The binder covered a patch of β-strands and neighbouring loops, with a mix of aromatic and charged side chains, on a CHC2 zinc finger domain-containing protein from Bacteroidales. The starting design was an 84-residue helical minibinder.

Target sequence: MERTEIDAMRHIPLADFLARLGHEPVRRSGNELWYRAPYRNERTPSFRVNVAKQLWYDFGTGKGGDIFTLAGEFIGSNDFMEQVKFIAETANMPMPVPEVSKPTFLPKPSEPAFEGVEA

Starting binder: MTLEELERELGEILDLYFDVAAGGKLPPEAEKIRRTFRRIEAALKKLAAEASGEDSDIVKEWAKGFKKFRREFEDALAEAEKKQ

Folding the sequences together gives this model.
Amino acid sequence: MERTEIDAMRHIPLADFLARLGHEPVRRSGNELWYRAPYRNERTPSFRVNVAKQLWYDFGTGKGGDIFTLAGEFIGSNDFMEQVKFIAETANMPMPVPEVSKPTFLPKPSEPAFEGVEA
Amino acid sequence: MTLEELERELGEILDLYFDVAAGGKLPPEAEKIRRTFRRIEAALKKLAAEASGEDSDIVKEWAKGFKKFRREFEDALAEAEKKQ
């Protein structure tokens, strides 16, 4: 597994990722971008991106997170490697080959909902 | 409160939430935050009552999401108080 590719994904701006998926903000205010929820039909913008922190929150569902959890909402999956695959395809990045380490059953403490981004 | 004002208030309180919950910062004024919770919930209730049909259902879903958010933020405020 290429950690540098995962770290590069963390640096993709959420707005750029959403734009590649065909979604543009309906309101901009300083560090805040408001969208109609990109993965569900919504009349009022309830989805917020903070561009300084690169975090999103969907006020209509009470969910939020980073680019990986956002990918999870689009594909309906909490599987980190499926989220990575979706991001790679969306951003035209090389697909990181999943590294099959010795124990694939050992859970990596990789992604709590608001894990700090490592630069 | 208008819908635009509600959305602005939501953005501000969400930003504070991320600072506290994800950034580990102390909240600036817990009483002001709790007052904002009350305003937002009142606005959601009013909008749900003023909307009809599907719009009312959508606003009710927003109220559910905000209730979860408020609970999470109240927990974060309580943690910050323990550090004082």

Every structure and outcome here was computed, with no measured affinities behind them. A script chose the mutations, and each step was built on and compared with the incumbent, the best design up to that point.

## Step 1: W62T

Binder W62, in helix 3, only grazed target S46 and F59. With W62T, predicted association was on par with the incumbent. Threonine grazed the same pair, and in a shifted pose binder G65 gained a backbone hydrogen bond with target F59. The large indole seemed dispensable, but the mutation was not kept.

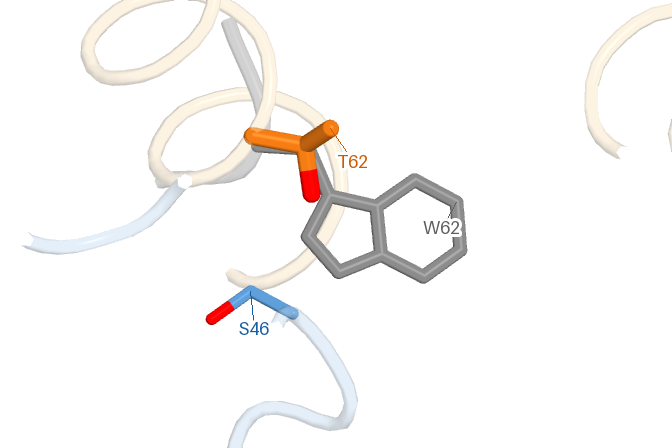
W62T near target S46, with the old binder laid onto the new pose; close-ups show old side chains gray, new ones orange and target residues blue. Here and below, any dashes link polar atoms that lie close in one sampled model; only those that persist from model to model count as bonds in the text.

## Step 2: E7S

Binder E7, in helix 1, formed a salt bridge with target R27. For predicted binding, E7S was inconsequential and was left behind. The pose shifted and S7 made a backbone hydrogen bond to target R48, which may have offset the lost bridge.

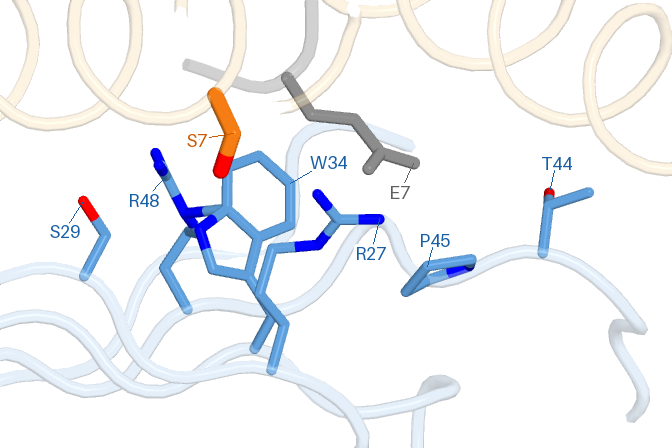
E7S with target R27, W34 and R48.

## Step 3: L44K

Binder L44, in helix 2, had no consistent contact with the target. The model gave essentially unaltered binding for L44K, so the incumbent stayed. Lysine found no partner either, as expected away from the interface, although the pose moved and binder L14 settled against target F59.

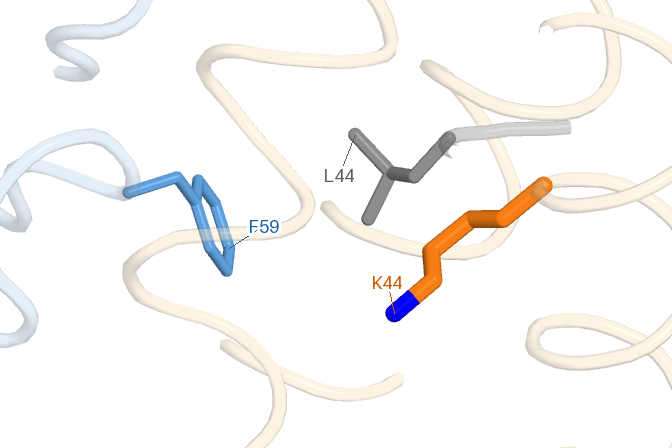
L44K with target F59.

## Step 4: E7V+K68H

This pair replaced the binder's bridge to target R27 along with K68, a helix 3 residue that brushed target G62. The change was predicted to be neutral and was dropped. V7 lay against target S29, E32 and W34, H68 still brushed G62, and binder D15 paired with target R48. These new contacts may have compensated for the bridge.

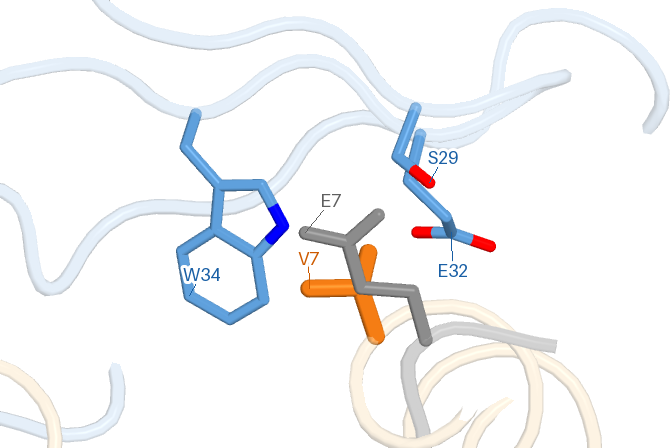
E7V with target S29, E32 and W34, the old binder laid onto the new pose.

## Step 5: L3R+E7H

Binder L3, early in helix 1, had no regular partner, while E7 paired with target R27. With L3R+E7H, modelled association was level with the incumbent, which stayed. In a shifted pose, R3 skimmed target T44, and H7 rested on target W34 and hydrogen-bonded to R48. Reaching W34 was apparently not enough in itself.

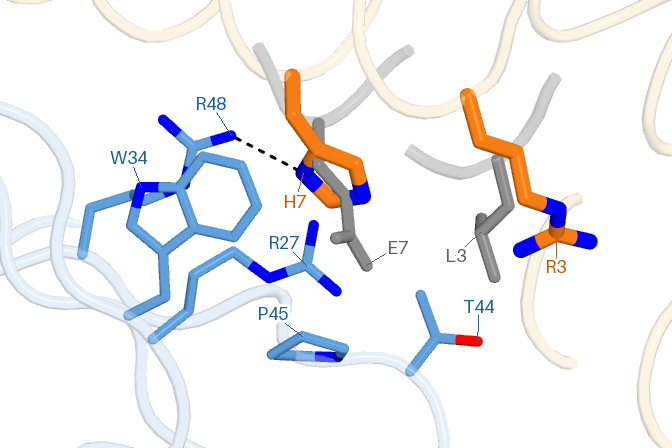
L3R+E7H with target R27, W34, T44 and R48.

## Step 6: E4A

Binder E4, in helix 1, made no lasting target contact. E4A was inconsequential for predicted binding and was not adopted. The pose moved and alanine only brushed target S29, suggesting that little had been lost or gained.

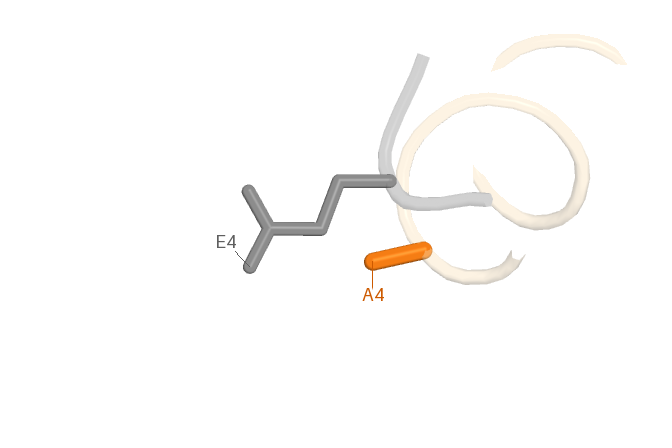
E4A, the old binder laid onto the new pose, with no target residue close enough to draw.

## Step 7: E4Y+E7Y

Tyrosines replaced the binder's unengaged E4 and its E7, the partner of target R27. The model gave impaired binding, and the pair was rejected. No reliable pose emerged. Two bulky rings one turn apart may have crowded the interface, but neither could be blamed individually.

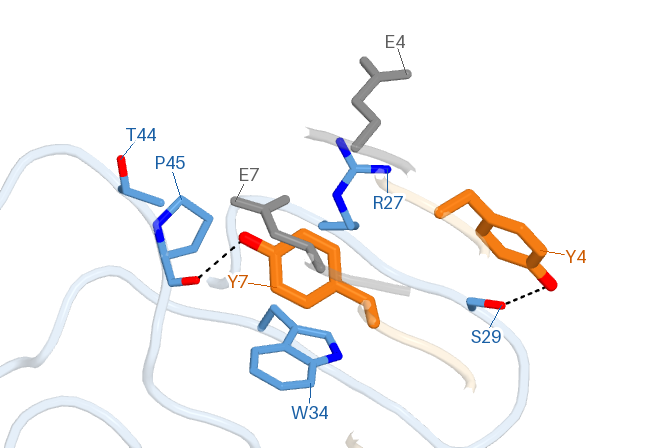
E4Y+E7Y with target R27, S29 and W34.

## Step 8: D19S

Binder D19, in helix 1, formed a salt bridge with target K53. D19S was computed to be neutral for binding, and D19 stayed. Serine had no steady partner, but the pose shifted, bringing binder L14 onto target F59 and binder D15 to target R48. The K53 bridge looked replaceable.

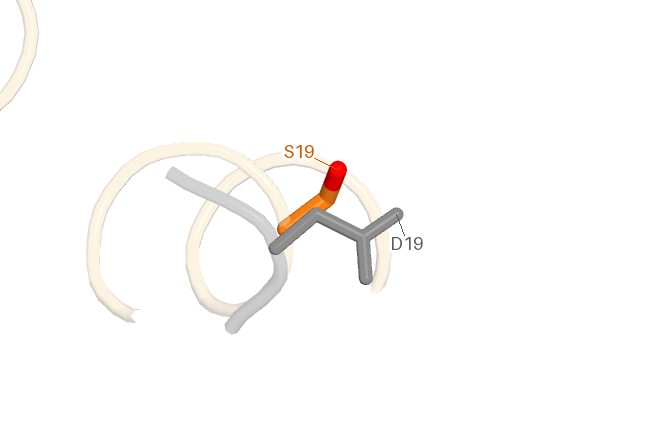
D19S, the old binder laid onto the new pose, with no target residue close enough to draw.

## Step 9: E7D+F18V

In helix 1, binder E7 bridged to target R27, and binder F18 sat against target L55 and F114. With E7D+F18V, predicted association was disfavored relative to the incumbent, which remained. The variant could not be placed with confidence. Since other substitutions had removed the bridge harmlessly, losing F18's hydrophobic bulk was a plausible cause, though it was not isolated.

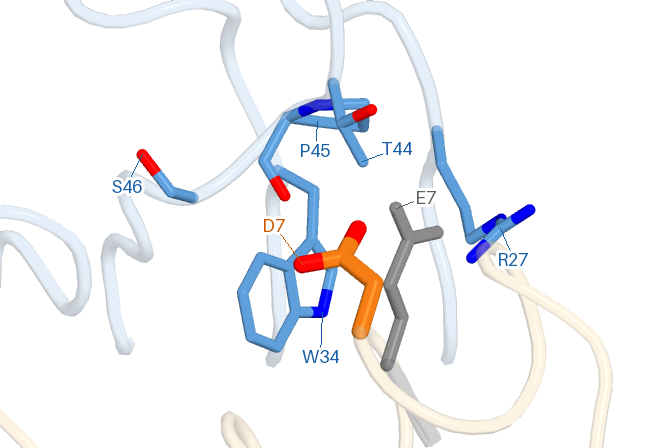
E7D with target R27 and W34, the variant laid onto the earlier pose.

## Step 10: W62L

Leucine replaced binder W62, which lightly touched target S46 and F59. For predicted binding, W62L made no real difference and was not retained. L62 nestled against target F59, and binder E72 hydrogen-bonded to target Y57. As with threonine, a smaller side chain seemed to fit without adding much.

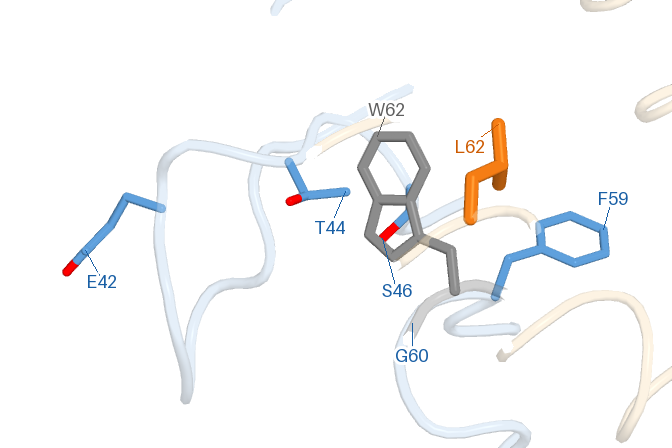
W62L with target S46, F59 and G60.

## Step 11: E7P

Proline replaced binder E7, the salt-bridge partner of target R27. Modelled binding was impaired, so E7P was discarded. There was no trustworthy pose to inspect. Proline lacks the amide hydrogen that a helix uses, so distortion of helix 1 was a likelier cause than the missing charge.

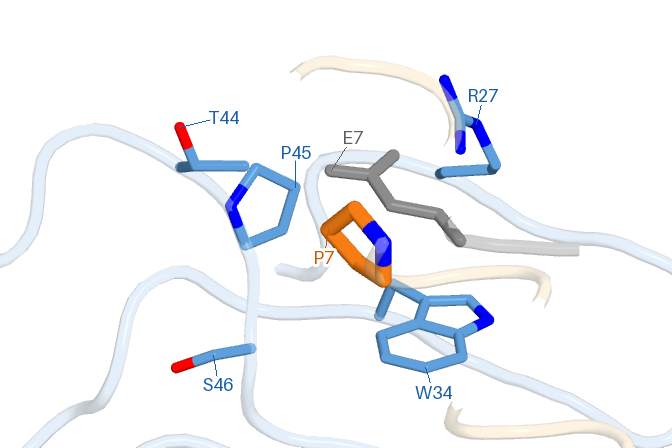
E7P with target R27 and W34, the variant laid onto the earlier pose.

## Step 12: E7R+F69M

Binder E7 paired with target R27, and binder F69, in helix 3, leaned on target Y57. E7R+F69M was predicted to help binding greatly and became the incumbent.

In a shifted pose, R7 lay against target W34 and R27 despite the like charge, while M69 only skimmed Y57. Binder L14 met target F59, and binder D15 and E61 bridged to target R48 and R40, respectively. Arginine's flat guanidinium can stack on aromatic rings and other arginines, which may explain the fit, although F69M could have contributed too.

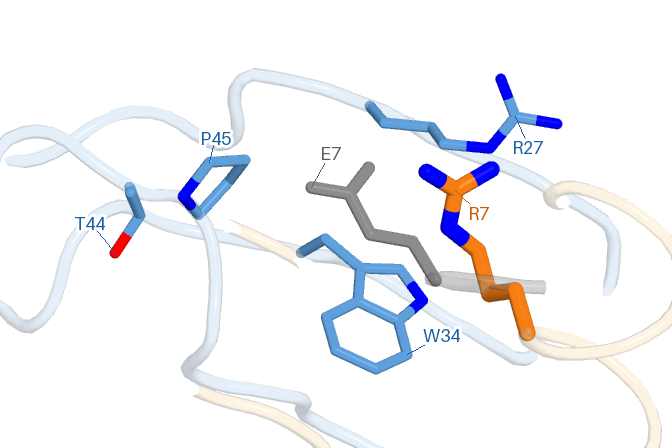
E7R with target R27, W34, T44 and P45.

## Step 13: R7S+L10F

Binder R7 rested on target R27 and W34, and L10, a turn along helix 1, on target F59. With R7S+L10F, predicted association was strongly disfavored, and the incumbent held.

S7 hydrogen-bonded to target E32 and R48, and F10 reached target Y57 as well as F59. Binder D15 switched its bridge from target R48 to K53. Losing the arginine packing probably cost something, but the larger ring might also have disturbed the fit.

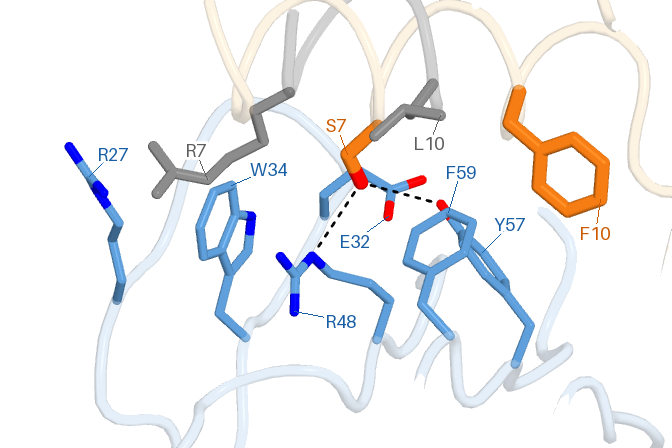
R7S+L10F with target R27, W34, R48, Y57 and F59.

## Step 14: K64F

Binder K64, in helix 3, made only glancing contact with target F59 and G60. For predicted binding, K64F was beneficial, and it was carried forward. The ring lay over target G60 and T61, and binder E61 gained hydrogen bonds to target T44 and S46. Glycine leaves the loop backbone exposed, which likely suited a flat ring better than a flexible lysine.

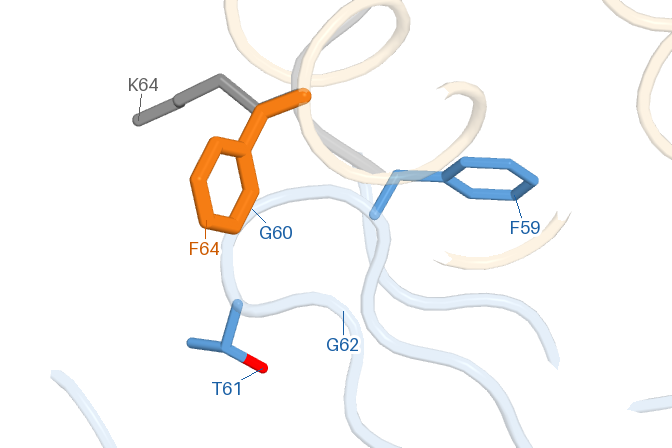
K64F with target F59, G60, T61 and G62.

## Step 15: G65V+K68Y

Binder G65, in helix 3, hydrogen-bonded through its backbone to target Y57 and F59, while binder K68 lay against target G62. The model gave severely impaired binding for G65V+K68Y, which was rejected. No dependable pose was found. Valine probably blocked the close approach that glycine allowed, though the tyrosine could not be excluded.

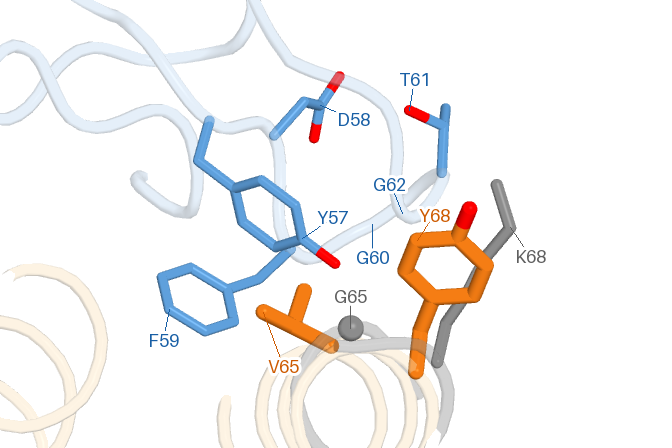
G65V+K68Y with target Y57, F59 and G62, the variant laid onto the earlier pose.

## Step 16: V59I+F66L

In helix 3, binder V59 had no persistent target contact, and binder F66 just grazed target F59. V59I+F66L was predicted to hurt binding badly and was dropped. Both new residues behaved much like the old, while binder F18 lost contact with target K53 and binder M69 gained packing on target Y57 and F59. The contacts did not explain so large a loss; altered packing within the binder was one possibility.

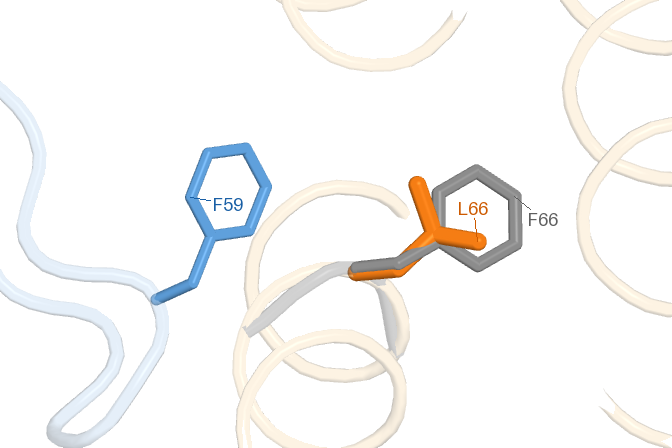
F66L with target F59.

## Step 17: E61D+W62F

Binder E61 bridged to target R40, hydrogen-bonded to T44 and S46, and sat near the target's acidic E42 and D58. Binder W62 by now rested on target F59. With E61D+W62F, predicted association was favored, making this the incumbent.

D61 gave up the R40 bridge and was no longer close to D58. It stayed near E42, kept the S46 hydrogen bond and packed against T44, S46 and G60. F62 contacted target W34, S46 and F59. The shorter pair may have seated more snugly, but their contributions could not be separated.

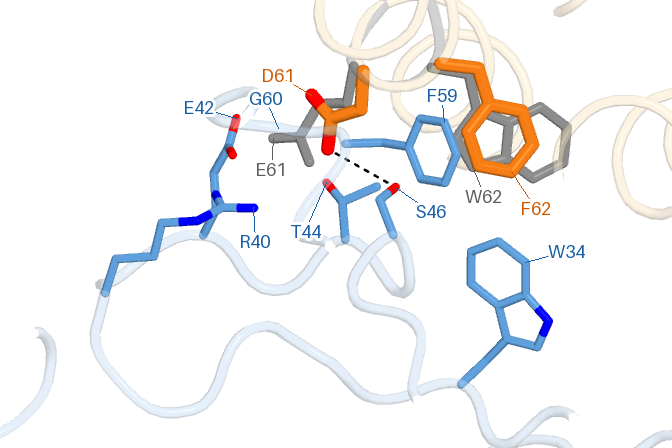
E61D+W62F with target W34, R40, E42, T44, S46 and F59.

## Step 18: R7K

Binder R7 lay against target R27 and W34. For predicted binding, R7K was harmful, so arginine stayed. Lysine still touched W34 and kept its positive charge near R27, but no longer packed against it. This suggested that arginine's flat, stackable group mattered more than charge alone.

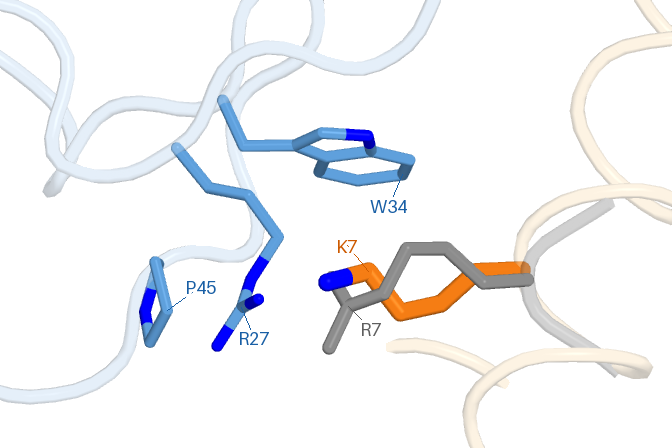
R7K with target R27, W34 and P45.

## What this target wants

The best design carried E7R+E61D+W62F+K64F+F69M. It had a confidently modelled interface and was predicted to bind far better than the start.

Final binder: MTLEELRRELGEILDLYFDVAAGGKLPPEAEKIRRTFRRIEAALKKLAAEASGEDSDIVKDFAFGFKKMRREFEDALAEAEKKQ

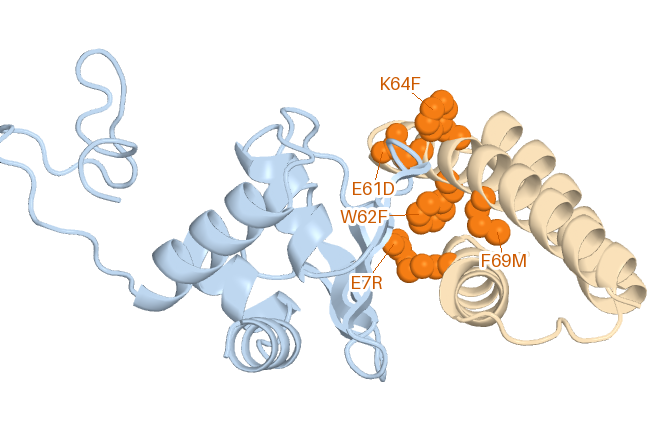
The final complex, with the target pale blue, the binder pale orange and side chains that differ from the start as orange spheres.

On helix 1, the predictions favored arginine at binder position 7, against target R27 and W34, with hydrophobic L10, L14 and F18 covering target F59, Y57 and L55. Acidic binder E4, D15 and D19 paired with target R27, R48 and K53, respectively, although E4 and D19 had each been replaceable in the starting design.

On helix 3, they favored phenylalanine at binder position 64 over target G60 and T61. Aspartate at 61 beside target S46 and phenylalanine at 62 against target W34 and F59 were supported only as a pair, and M69 only alongside R7. Glycine at binder position 65 appeared to leave room for backbone hydrogen bonds to the target.

The predictions argued against proline or lysine at position 7, and against the pairs E4Y+E7Y, E7D+F18V, R7S+L10F, G65V+K68Y and V59I+F66L. Overall, they favored flat side chains and a close fit, even where that meant giving up a salt bridge.